Mutating a nanobody against a Vibrio DUF3024 protein

The target is a DUF3024 domain-containing protein from Vibrio: MISELEWRRITKRAEELCHYRNESVPVAQGKACFDFGETHVVFSKAVFSVDSMHCSHMYDVAKLIFYKDKREWRLFVRRLSTNNEQPEWKPHTSTPRSQDPIQLIELIEKDKEECIWV

The starting nanobody, numbered sequentially along its chain: QVQLVESGGGLVQAGGSLRLSCAASGLFAFLLDMAWFRRAPGKEREFVAAILNFDDRTYYADSVKGRFTISRDHAKNTVSLQMNSLRPEDTAVYYCAALRPGFTFLLRPPEGYAYWGQGTRVTVSA

This is the structural model for those sequences.
Amino acid sequence: MISELEWRRITKRAEELCHYRNESVPVAQGKACFDFGETHVVFSKAVFSVDSMHCSHMYDVAKLIFYKDKREWRLFVRRLSTNNEQPEWKPHTSTPRSQDPIQLIELIEKDKEECIWV
Amino acid sequence: QVQLVESGGGLVQAGGSLRLSCAASGLFAFLLDMAWFRRAPGKEREFVAAILNFDDRTYYADSVKGRFTISRDHAKNTVSLQMNSLRPEDTAVYYCAALRPGFTFLLRPPEGYAYWGQGTRVTVSA
């Protein structure tokens, strides 16, 4: 079970990521946001309508899932399948897992391979 | 499954002070961004102040900057609004509200907030 202190670390870092990205990236590219449950964190882009007053839809880009039997976090990136039927969650190619979720959030923020926030 | 309970409202003369408090409870309540809204008679709810969970960064409506201070006690999971130099136009029902922390771009409109308290009345007499 993930402790209250660990959740404070995770959400603090995730909120920091979204805050700074939203300051530097144009609204037209969508606003970064995240949500979470007991064993996961999902990062998304919120796309706004032309009037900029309403979010028209949410597009999930990355998620962290905690596997308690392995006591580790795993990073997945959202991709369309090769036949373009439905989005698929695939492990991140270079860094699919870590015991420290902050490392994975930093990787999502930096997005060196430009495969997460595209 | 988050509950927000406000307290501290009442009657005060112009120029006086009040401190509002909001206790938050429930699953993940300790992770939420917290805000105060107010609704004057015949008007819509308006943003007053907010405090972000991750760094306690604060935001204020222009009409209250310099007079109101929002603060948070993470250990008690409470948020407070210190209201100084009160004016009759500050008369309203004040509501505590909570926002999922990943949605700070929805901080000012009331529609972004998932959880609301019952409100506490503040009356400022001339």

Nothing here is measured; every structure and every effect on binding is a computed prediction.

1. Does F to E at position 30, in the binder's CDR1, leave affinity intact? Predicted affinity actually increases. F30 lies against target E4, W7 and R8, whereas E30 gives that up and sits near the like charge of E4, which hardly explains a gain. New hydrogen bonds elsewhere may, from binder R57 to target Y20 and binder T104 to target H19. This becomes the working design.

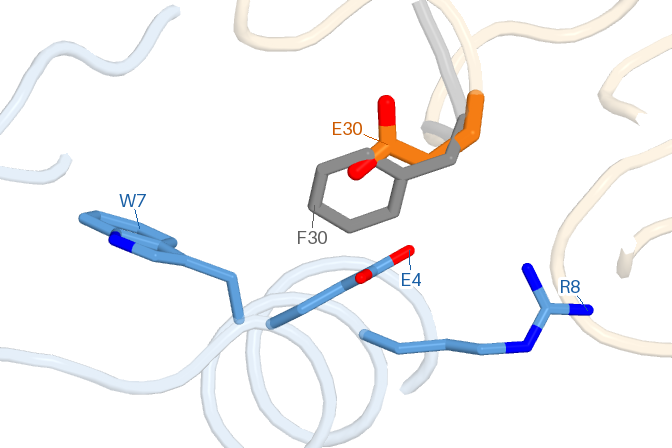
F to E at position 30, with the old side chain gray, the new one orange, and target E4, W7 and R8 blue. These views use one predicted model apiece and draw its polar contacts as dashes; a bond that most other predictions lack is treated as absent in the text.

2. With T to N at position 104, in CDR3, does the binder still hold the target as well? No, it is predicted to hold on far less well. T104 touches target E15 and hydrogen-bonds to H19, while N104 merely rests against H19. Threonine's branched shape and hydroxyl seem to suit this helix better than an amide.

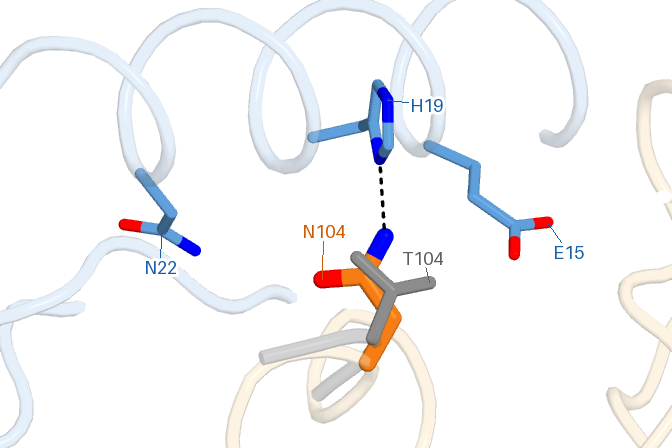
T to N at position 104, beside target E15, H19 and N22.

3. Is G to M at position 102, in CDR3, an upgrade over the working design? No, it is a large predicted downgrade, and the binder cannot be placed reliably. G102 lies close to target C18, N22 and the strand from A32 to F34, probably leaving no room for a side chain.

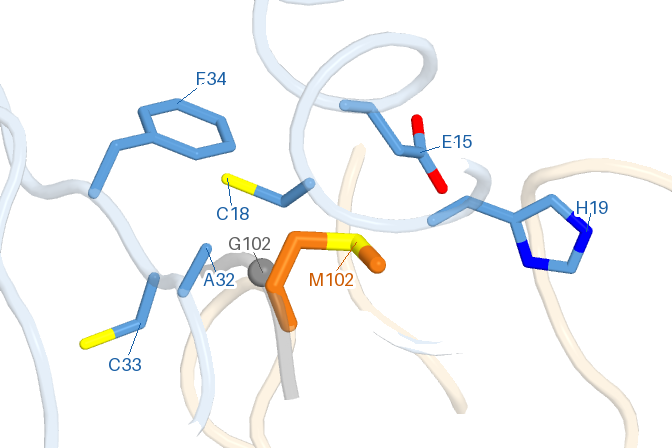
G to M at position 102, among target C18, H19, C33 and F34.

4. Is there any binding penalty from L to T at position 31, in CDR1? Yes, a penalty is predicted. L31 nestles among target W7, R8, T11 and F36, but the shorter, more polar threonine reaches only T11. This patch appears to want a larger hydrophobic side chain.

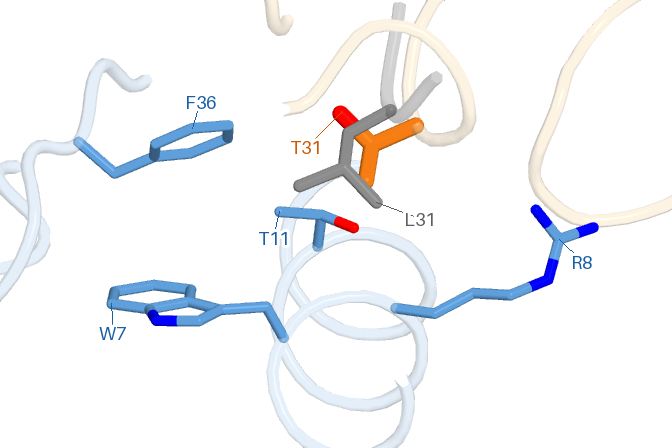
L to T at position 31, with target W7, R8, T11 and F36.

5. Do N to T at position 53, G to R at position 102 and F to L at position 105 leave affinity intact? No, predicted affinity drops sharply. Beforehand, N53 in CDR2 hydrogen-bonds to target R8, and F105 in CDR3 meets target N22, K31 and F48; afterward, no trustworthy complex emerges. Crowding at 102 would fit the methionine result, though no mutation is isolated here.

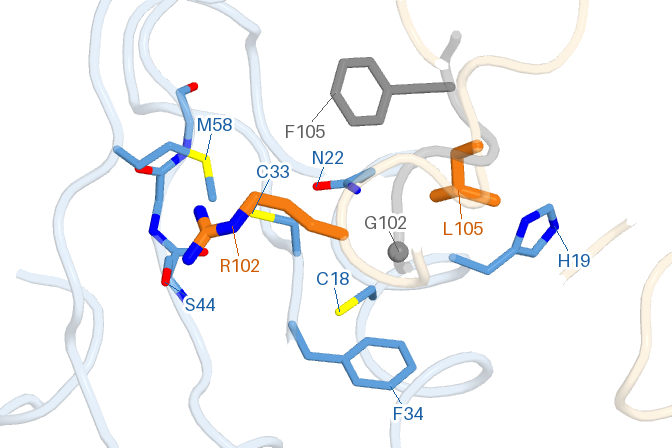
G to R at position 102 and F to L at position 105, laid onto the earlier pose near target C18, F34 and A46.

6. With E to F at position 30, F to W at position 105 and L to Y at position 107, does the binder hold on as well? No, its modelled hold is weaker. F30 regains target E4, W7 and R8, W105 covers target K31, C33, A46 and F48, and position 107 in CDR3 finds no lasting partner before or after. Binder T104 loses its hydrogen bond to target H19, which may matter, but the blame cannot be divided.

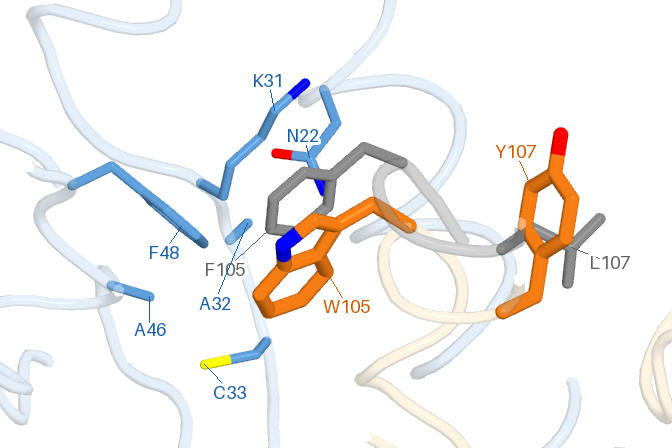
F to W at position 105 and L to Y at position 107, with target K31, C33, A46 and F48.

7. Is L to I at position 52, in CDR2, an upgrade for binding? No, it is a predicted downgrade. Either residue only grazes target E15, yet hydrogen bonds vanish from binder R57, H74 and T104 to target Y20, R8 and H19, respectively. Branching nearer the backbone may nudge the surrounding loops.

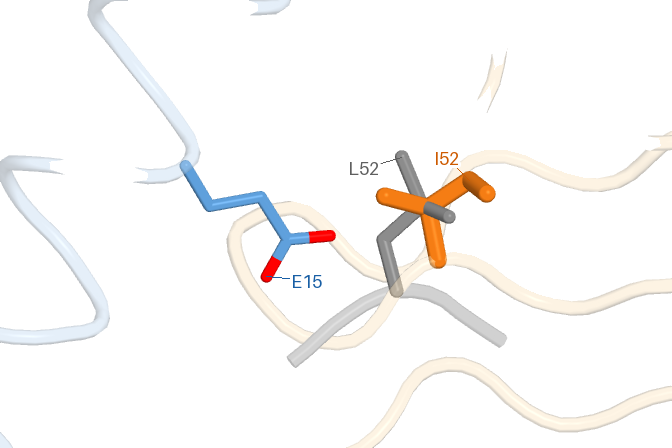
L to I at position 52, near target E15.

8. Any binding penalty from F to Y at position 54, in CDR2? Yes, the prediction shows one. F54 lies along the target helix at K12, E15, E16 and H19. Y54 loses H19, and binder R57 loses its hydrogen bond to target Y20, so the added hydroxyl may disturb how the ring sits.

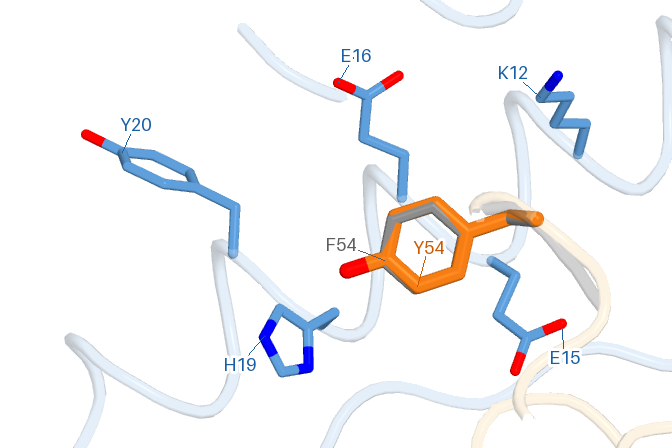
F to Y at position 54, along target K12, E15, E16, H19 and Y20.

9. Does L to Y at position 107, on its own, leave affinity intact? In fact, predicted affinity rises. Where leucine has no regular partner, the tyrosine ring meets target F48, H54 and C55, and the residue hydrogen-bonds to the C55 backbone. The pose shifts too: binder E30 forms a salt bridge with target R8, and binder N53 bonds to target E15. Since Y107 makes no such contacts in design 6, its benefit seems to depend on context. It joins E30 in the working design.

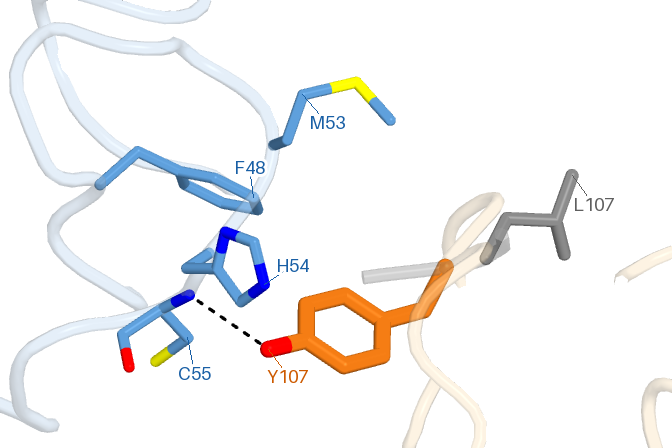
L to Y at position 107, with the old binder laid onto the new pose by target F48, M53, H54 and C55.

10. After E to F at position 30, R to S at position 100 and Y to H at position 107, is the target held as well as before? No, the predicted hold is much weaker. F30 touches target R8 but cannot form the salt bridge. In CDR3, S100 loses arginine's contacts with target D35 and the F34 backbone, while H107 abandons the tyrosine's site and only brushes target M53. Any of these losses could contribute.

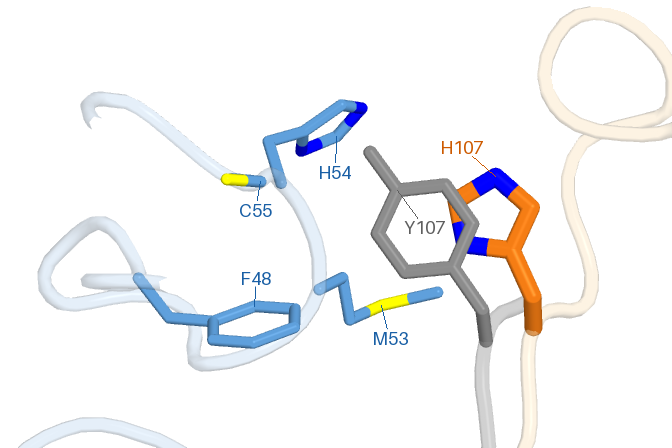
Y to H at position 107, near target F48, M53, H54 and C55.

11. Is Y to V at position 115, at the end of CDR3, an upgrade? No, it is a downgrade in computed binding. Neither residue keeps contact with the target, so direct contacts offer no explanation. Binder T104 loses a hydrogen bond to the backbone of target A32, suggesting that the tyrosine may support the loop.

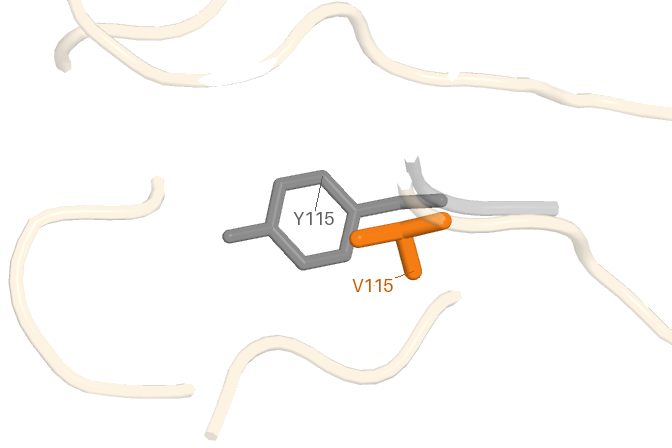
Y to V at position 115, with no target residue close enough to draw.

12. Does R to Y at position 100 carry a binding penalty? Yes, a heavy one is predicted, with no dependable placement of the binder. R100 hydrogen-bonds to the backbone of target F34 and lies against D35. A rigid, neutral ring presumably cannot replace a flexible, positive side chain beside that acid.

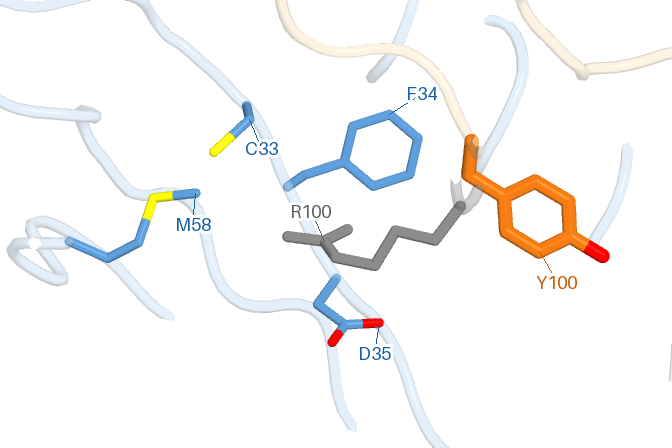
R to Y at position 100, laid onto the earlier pose by target C33, F34, D35 and M58.

13. Do E to F at position 30, D to N at position 33 and N to S at position 53 leave affinity intact? Better than that, predicted affinity increases. F30 trades the salt bridge for packing against target R8 and K12, and S53 keeps the hydrogen bond to target E15. N33, in CDR1, removes a negative charge near that same glutamate. Less repulsion is a plausible reason, but no mutation can be credited alone. All three join Y107 in the working design.

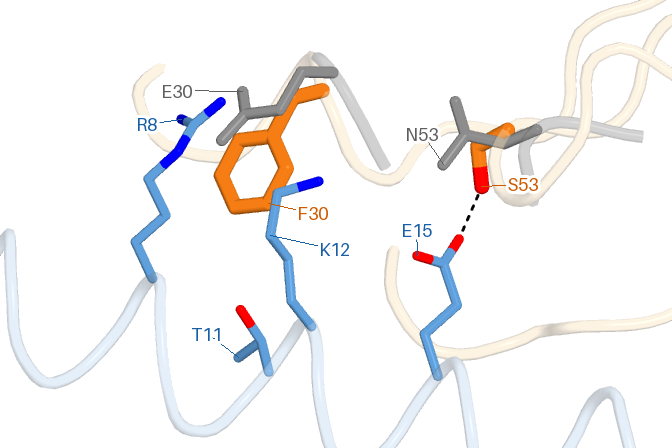
E to F at position 30 and N to S at position 53, with target R8, T11, K12 and E15.

14. With L to A at position 31, S to N at position 53 and F to W at position 105, does the binder still hold on as well? No, it is expected to hold far less well. L31 fits against target T11, E15 and F36, whereas A31 scarcely reaches T11 and F36. N53 and W105 keep their predecessors' partners, while binder F54 loses its backbone hydrogen bond to target E15. Lost packing at 31 may be part of the cost.

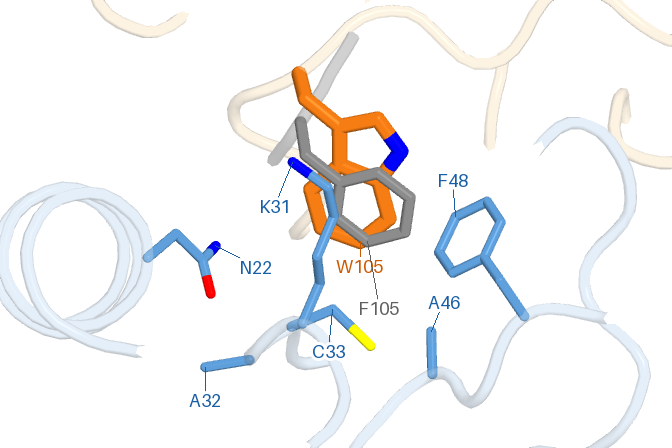
F to W at position 105, against target K31, C33, A46 and F48.

15. Is F to D at position 54 an upgrade over the working design? No, it is a steep downgrade in predicted binding. F54 spans target E15, E16, H19 and Y20. Aspartate gains a hydrogen bond to H19 but lets go of E16 and Y20, and its charge is probably unwelcome on this acidic stretch.

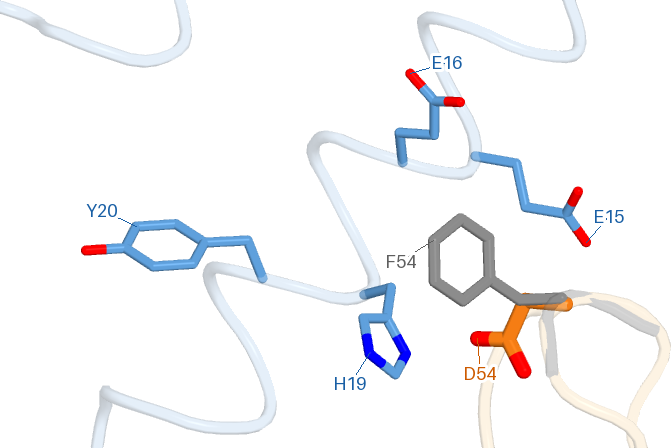
F to D at position 54, beside target E15, E16, H19 and Y20.

16. Any binding penalty from L to Y at position 27, L to Q at position 31 and Y to Q at position 107? Yes, a large computed penalty. In CDR1, Y27 adds target W7 to its E4 contact, and Q31 hydrogen-bonds to target T11 but loses E15 and F36. Q107 only skims target F48 and M53, without the bond to C55. The new contacts apparently cannot repay the lost ones.

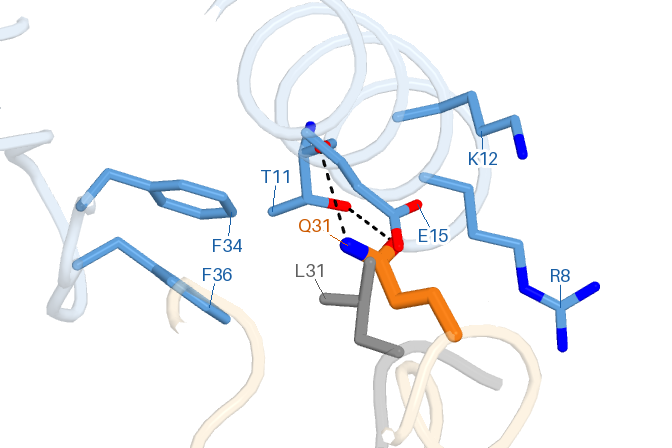
L to Q at position 31, among target T11, E15, F34 and F36.

17. Does L to A at position 31, alone, leave affinity intact? No, predicted affinity drops. Leucine's packing with target T11, E15 and F36 shrinks to a light touch on T11 and E15, and binder F54 again loses its backbone bond to E15. Alanine looks too small. The drop is milder than in design 14, suggesting that the other mutations there add a cost.

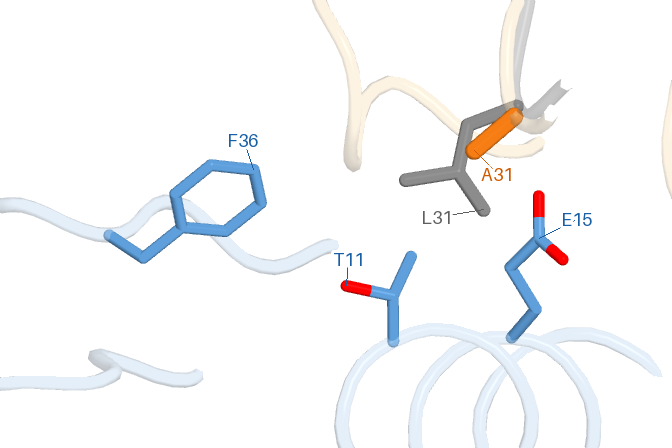
L to A at position 31, with target T11, E15 and F36.

The best overall is design 13, predicted to bind far better than the start, with a confidently modelled interface. It carries D to N at position 33, N to S at position 53 and L to Y at position 107, while position 30 is back to phenylalanine.

Its sequence is: QVQLVESGGGLVQAGGSLRLSCAASGLFAFLLNMAWFRRAPGKEREFVAAILSFDDRTYYADSVKGRFTISRDHAKNTVSLQMNSLRPEDTAVYYCAALRPGFTFLYRPPEGYAYWGQGTRVTVSA

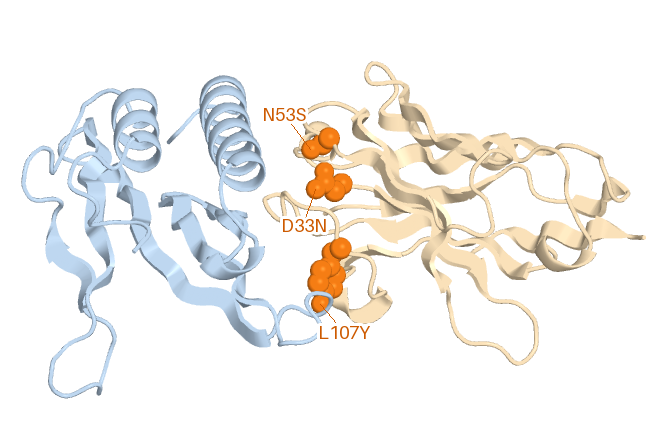
The whole final complex, with the target pale blue, the binder pale orange and side chains that differ from the start as orange spheres.

So what does this target want from a binder? The predictions favor a CDR3 that lies closely along the target strand from A32 to F36. That means arginine at 100 beside target D35, glycine at 102 pairing backbone to backbone with target F34, and threonine at 104 between strand and helix. They also favor aromatic rings around target F48, with F105 retained and Y107 reaching target H54 and C55. Along the target helix, they favor leucine at 31, phenylalanine at 54 and, as part of a combined change, neutral N33 and S53 near target E15. Position 30 can be glutamate or phenylalanine, depending on its company.

The predictions disfavor bulk at 102, smaller or polar residues at 31, an acid or an added hydroxyl at 54, and replacing R100 or T104. Designs that give up F105 or Y107 also fare worse, though always alongside other mutations. Even binder L52 and Y115, with little or no target contact, appear best left alone.